# Substitutions in an antibody Fv against an HMA domain-containing protein

The antibody Fv described here covered a helix, the loop leading into it and a neighbouring strand on an HMA domain-containing protein from Alphaproteobacteria. All structures and binding outcomes were computed, and none was measured experimentally.

Target sequence: MKHLLLAASLGLAPVALQADEAETRLHVTGLTCPSCSYIVGTTLKRVDTVEIAEFTEGEAEDGIYVLRYDEAVTDPEALIAAVTGVGYGAALAAGSGS

Starting Fv: VH: QVQLQESGPGLVKPSETLSLTCTVSGFSISGNALHWVRQAPGKGLEWLGVIIVSGATIYNTPFTSRLTISVDTSKNQFSLKLSSVTAADTAVYYCARIQNNAFDHWGQGTLVTVSS VL: EIVLTQSPDFQSVTPKEKVTITCRASQSVYNFLHWYQQKPDQSPKLLIKHNSKLESGIPSRFSGSGSGTDFTLTINSLEAEDAATYYCQQNDGEPITFGQGTKLEIK

Backbone model:
Amino acid sequence: MKHLLLAASLGLAPVALQADEAETRLHVTGLTCPSCSYIVGTTLKRVDTVEIAEFTEGEAEDGIYVLRYDEAVTDPEALIAAVTGVGYGAALAAGSGS
Amino acid sequence: QVQLQESGPGLVKPSETLSLTCTVSGFSISGNALHWVRQAPGKGLEWLGVIIVSGATIYNTPFTSRLTISVDTSKNQFSLKLSSVTAADTAVYYCARIQNNAFDHWGQGTLVTVSS
Amino acid sequence: EIVLTQSPDFQSVTPKEKVTITCRASQSVYNFLHWYQQKPDQSPKLLIKHNSKLESGIPSRFSGSGSGTDFTLTINSLEAEDAATYYCQQNDGEPITFGQGTKLEIK
């Protein structure tokens, strides 16, 4: 169970969960059906620590997922593998890796 | 033209199983996610669960022991069974398709009354 | 479970007025917030998806705004046909949840 911890406690050297959080933009392709983006989104949220901050539908049966996750637990390669593992295309999009 | 249509008995006795079928036309249910939502008279909308046509299901927590959602892709149908019903299960039941994370098409709804 | 709380529960409104309905989420739902209209004895009808994207065929007097936990549906210049109950819905978290509804009536 990981979540934001405030450093309200007492001068302890706090775990800075915000410093561990990363954001990646994932371009997903093959969204040829009405529910496809929901299925991909559901798959991504099952990856440990992953939240979807935004989904933007593209014009070519594709879309961009903005993903937040704990970089100590998962990484962009795992995100891509989750999506490709269920039959969709995935790649890092411009602006990823900040 | 996309259509979803619920069918099943309008009256069910307490402790019995409520059983509904949603018949889909105008799109293939293969690869889609199909949901059940209900609305008690004069009340708001309550999500019951989803089947992704690969067979995976997700049920709303209060219903996990009583709810079964299933699919028959050869008939373009999916079904709901809710066991051990009480008066609290009296509602209009909707089937719905999710598109781009929103419910873009709903069935007309069917009222199921649970009464002695 | 993410609770969506709408305000007001009920509003009596005059035609051509601007109407705002709010939806507050118990935690951030990012842009996974959608709005529906339901008229008596009818199915819900999708108005706005992903906070602010108007569904095809919906009049431009409807708009959505906000982010995170605080969202607003706006009806600019209300029409008589807009008398209905309005629901917000999130699917950022499981289970999918709806707000309790806001009923609009015409004076």

Binder residues are marked HC (heavy chain) or LC (light chain), and unmarked residues are the target's. Numbering runs sequentially along each chain and follows no antibody scheme.

In the starting model, the HC loops gathered around P34, S35 and Y38, while the LC reached K45 and the strand from E51 to F55. Each step was made on the incumbent, the best design so far, and compared with it.

## 1. HC N32V + HC R97F

HC N32V + HC R97F was predicted to impair binding severely. HC N32 had hydrogen-bonded to S35, and HC R97 had rested against P34. Valine cannot form side-chain hydrogen bonds, which may have mattered, but the variant could not be placed reliably on the target.

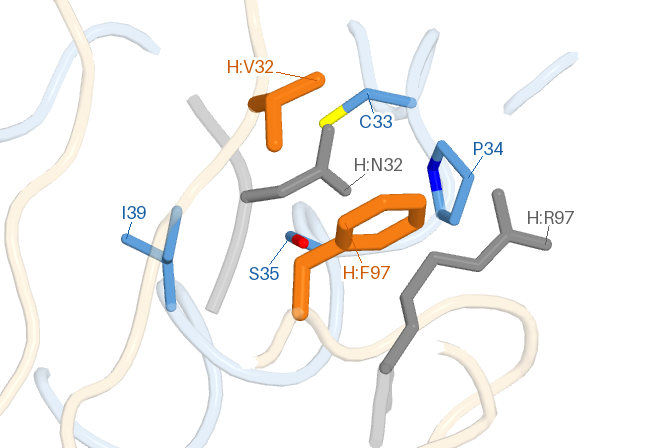
HC N32V + HC R97F near C33, P34, S35 and I39, with old side chains in gray, new ones in orange and target residues in blue. Only one of the repeated predictions is pictured each time, with dashes for its possible hydrogen bonds; the discussion ignores those that don't recur across predictions.

## 2. HC N100L + LC N31L

The calculation strongly disfavored HC N100L + LC N31L. HC N100 had hydrogen-bonded to S37, E57 and the P34 backbone, while LC N31 had lain against E54. Losing the polar amides was a plausible cost, although the new pose was too uncertain to confirm it.

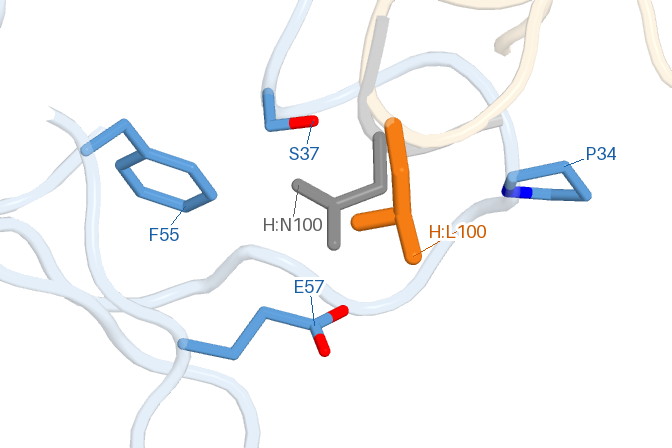
HC N100L with P34, S37, F55 and E57.

## 3. HC N32Q + HC R97G

HC N32Q + HC R97G was computed to be highly unfavorable, and no dependable pose emerged. Glutamine kept the amide but lengthened its reach, perhaps spoiling the fit to S35, while glycine left no side chain to meet P34. Either could have been responsible.

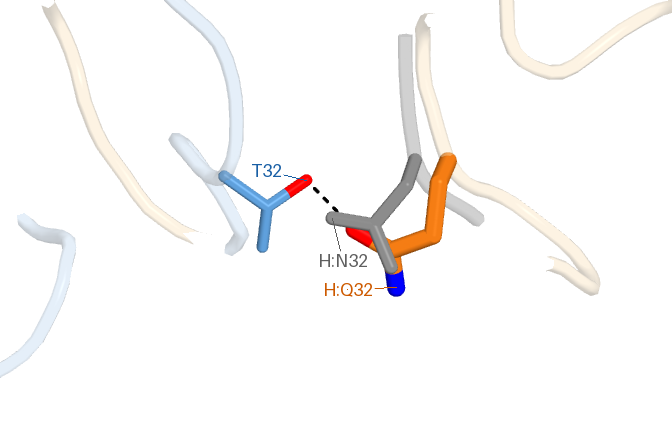
HC N32Q near T32, with the old binder laid onto the new pose.

## 4. HC A33L + HC Q99F

HC A33L + HC Q99F was predicted to impair binding, though less drastically than the earlier pairs. HC A33 had touched Y38 and bonded to S35 through its backbone, and HC Q99 had leaned on P34. Larger residues may have crowded this close approach, but their contacts were unresolved.

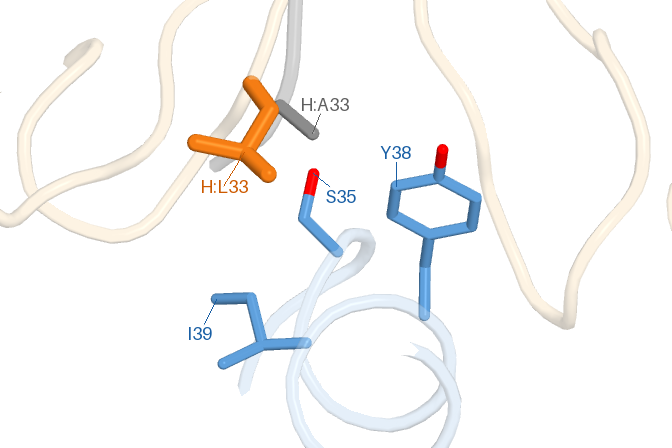
HC A33L with S35, Y38 and I39.

## 5. HC A33H + HC Q99V

At the same positions, HC A33H + HC Q99V was heavily disfavored by the calculation. Again the binding geometry was uncertain. Both pairs enlarged HC A33, consistent with limited room beside S35 and Y38, but both also replaced HC Q99.

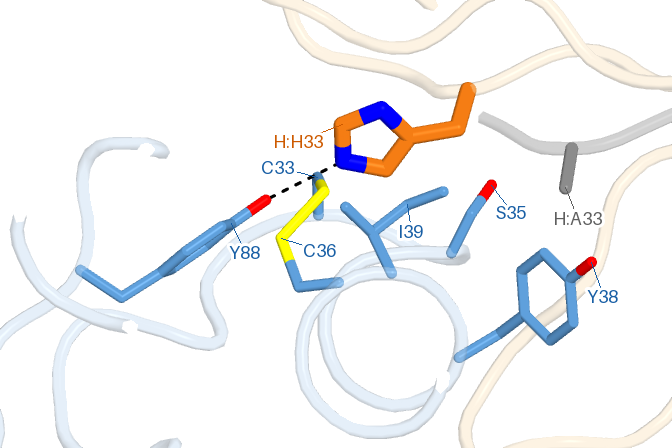
HC A33H with surrounding target residues, including S35, Y38 and I39.

## 6. LC N91D

LC N91D left predicted binding essentially unchanged, so the starting design remained the incumbent. The hydrogen bond to K45 survived, presumably because it came from the binder's backbone. Elsewhere, HC I58 gained contact with R46, while packing was lost between HC I52 and I39, HC N100 and F55, and LC N31 and E54.

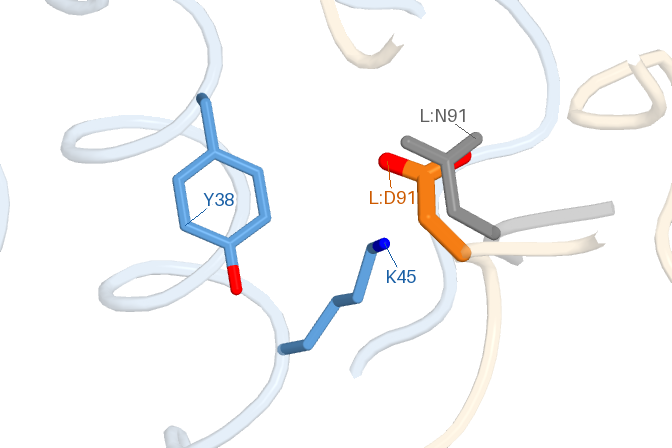
LC N91D with Y38 and K45.

## 7. HC V50L + LC Y30M

A large loss of binding was predicted for HC V50L + LC Y30M. HC V50 had only grazed Y38, whereas LC Y30 had hydrogen-bonded to E51 and lain across E51 and A53. Methionine lacks tyrosine's ring and hydroxyl, a possible cause that the unreliable model could not establish.

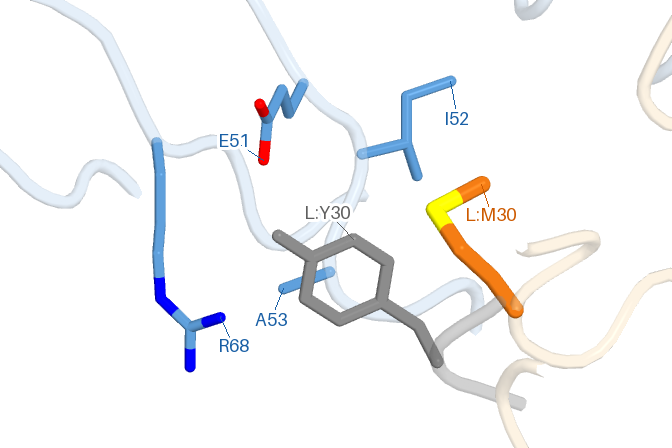
LC Y30M with E51, I52, A53 and R68.

## 8. HC G31Y + LC N31R

HC G31Y + LC N31R was computed to be very unfavorable. HC G31 had brushed C33, S35 and I39, and LC N31 had contacted E54. Arginine might have been expected to pair with that glutamate, but there was no trustworthy pose to show this or explain the loss.

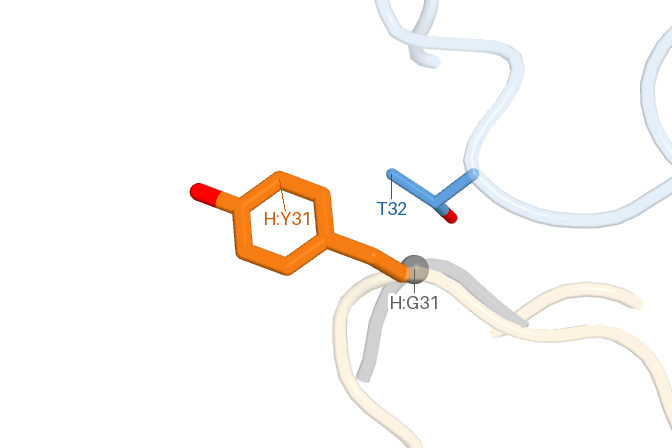
HC G31Y near T32, with the old binder superimposed on the new pose.

## 9. LC H50F + LC E94D

The calculation sharply disfavored LC H50F + LC E94D. The original residues had made only glancing contact with F55 and T42, respectively, and the variant's placement was uncertain. These contacts did not account for so large an effect.

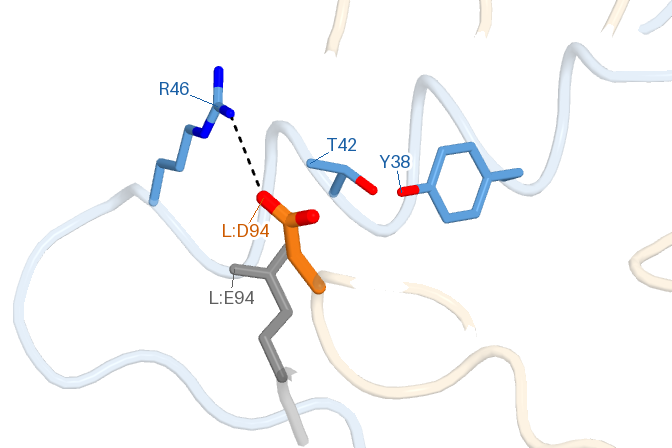
LC E94D with Y38, T42 and R46.

## 10. HC V53N + LC N91D

HC V53N + LC N91D was predicted to improve binding and became the incumbent. HC V53 had lacked a steady partner, whereas asparagine settled against I39 and hydrogen-bonded to Y88. LC D91 kept the backbone bond to K45, and the changes elsewhere repeated step 6, except that HC I52 stayed on I39.

Because LC N91D alone had been neutral, the gain probably came from HC V53N, by itself or in concert with it. An amide can engage a tyrosine hydroxyl in a way valine cannot.

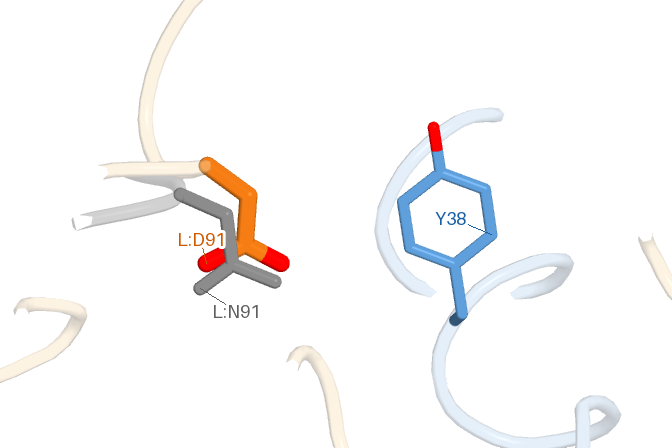
LC N91D beside Y38.

## 11. HC G31E + HC Q99Y

HC G31E + HC Q99Y was computed to be far less favorable than the new incumbent. HC G31 had skimmed C33, S35, C36 and I39, and HC Q99 had packed against P34. Without a credible pose, the added charge could not be separated from the added ring.

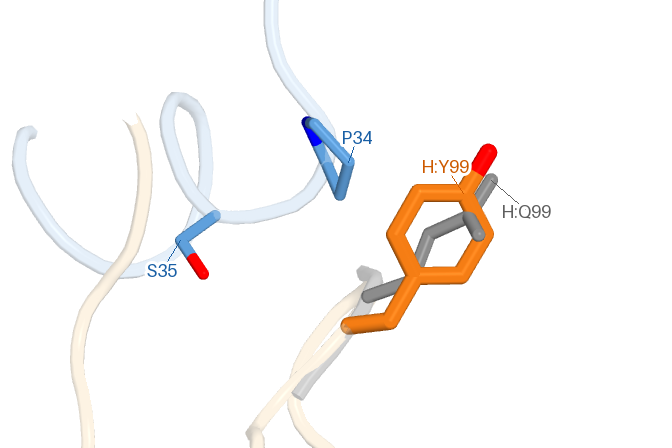
HC Q99Y with P34 and S35.

## 12. HC N101S + LC D91L

HC N101S + LC D91L was predicted to impair binding greatly. HC N101 had lightly touched S37 and Y38, and LC D91 had held K45 through its backbone. The new contacts were unclear, but serine may have offered too little surface, or leucine may have been ill suited to a previously polar site.

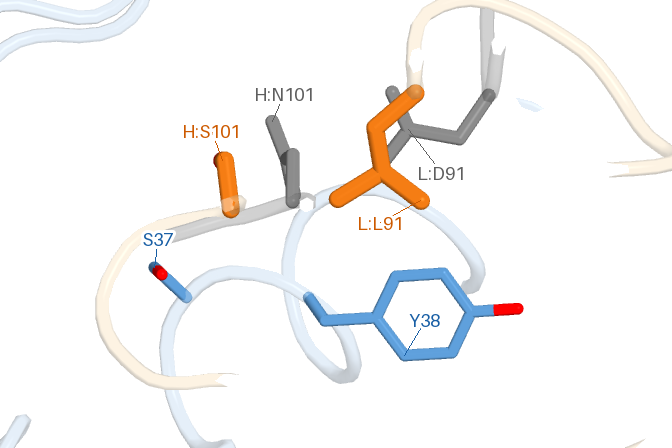
HC N101S + LC D91L with S37 and Y38.

## 13. HC G31R + HC N101F

HC G31R + HC N101F was favored by the calculation, and both substitutions were carried forward. Each position had been marginal to the interface. Now HC R31 hydrogen-bonded to T32 and Y88 and lay against C33, while HC F101 packed against S37, Y38, G41 and F55. Next door, HC N100 regained F55 but lost its bond to S37.

Arginine's length plausibly brought polar partners within reach, and the phenyl ring appeared to fill space between helix and strand, where G41 has no side chain. Neither substitution was tested alone, so the credit belonged to the pair.

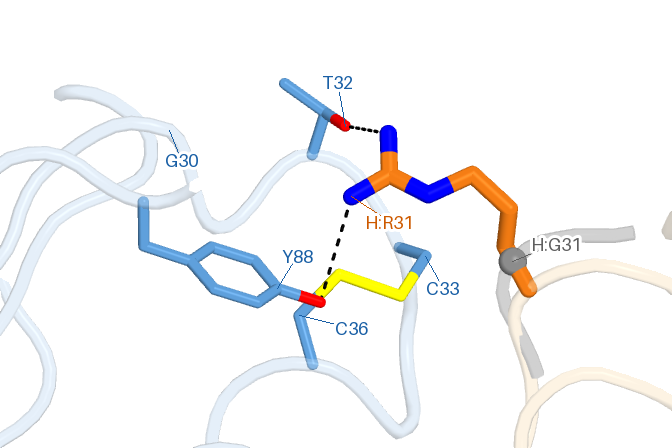
HC G31R with G30, T32, C33, C36 and Y88.

## 14. HC H35V

HC H35V was computed to be favorable and joined the incumbent. Histidine had pressed against Y38, but valine made no lasting target contact, and HC R31 also lost its bond to Y88. The contacts therefore did not explain the gain. One untested possibility is that a smaller residue eased crowding around Y38.

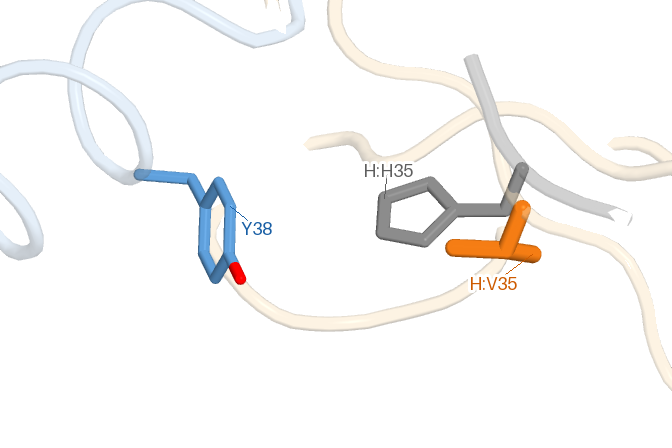
HC H35V beside Y38.

## 15. HC I98V + HC N100Y

The calculation strongly disfavored HC I98V + HC N100Y, and the incumbent stood. HC V98 preserved the backbone bond to S35 and the packing on Y38. HC Y100 still hydrogen-bonded to P34 and E57, and it lay against S37, F55 and E57. With so much retained, the contacts gave no clear reason for the drop.

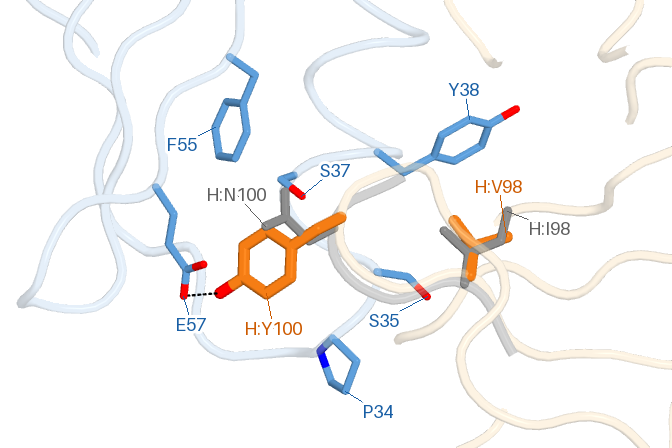
HC I98V + HC N100Y with P34, S35, S37, Y38, F55 and E57.

## The best design and what the target wants

The best design came from step 14 and was predicted to bind far better than the start. It carried HC G31R + HC H35V + HC V53N + HC N101F + LC N91D.

Final Fv: VH: QVQLQESGPGLVKPSETLSLTCTVSGFSISRNALVWVRQAPGKGLEWLGVIINSGATIYNTPFTSRLTISVDTSKNQFSLKLSSVTAADTAVYYCARIQNFAFDHWGQGTLVTVSS VL: EIVLTQSPDFQSVTPKEKVTITCRASQSVYNFLHWYQQKPDQSPKLLIKHNSKLESGIPSRFSGSGSGTDFTLTINSLEAEDAATYYCQQDDGEPITFGQGTKLEIK

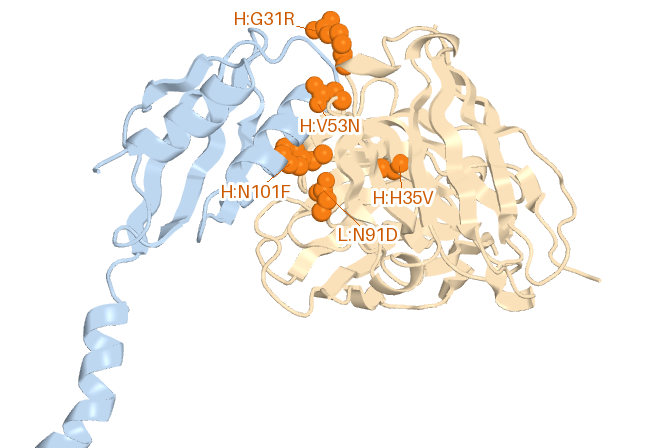
The whole final complex, with the target in pale blue, the binder in pale orange and side chains that differ from the start as orange spheres.

In this confidently modelled interface, HC N32 and the backbones of HC A33 and HC I98 hydrogen-bonded to S35, while HC R97 and HC Q99 covered P34. HC N100 bonded to P34, E57 and, once more, S37. LC Y30 and LC F32 lay along the strand, and the backbones of LC D91 and LC D92 held K45.

Around that core, the predictions favored a combination of a long hydrogen-bond donor at HC 31 facing T32, a small amide at HC 53 beside I39, an aromatic ring at HC 101 against Y38 and F55, and a compact aliphatic residue at HC 35. LC 91 accepted asparagine or aspartate.

They disfavored variants that enlarged HC A33 or replaced HC N32, HC R97, HC Q99, HC N100, LC Y30 or LC N31, although each of those warnings rested on paired substitutions. Overall, the predictions favored preserving the polar network around P34 and S35 while building new contacts from lightly engaged positions nearby.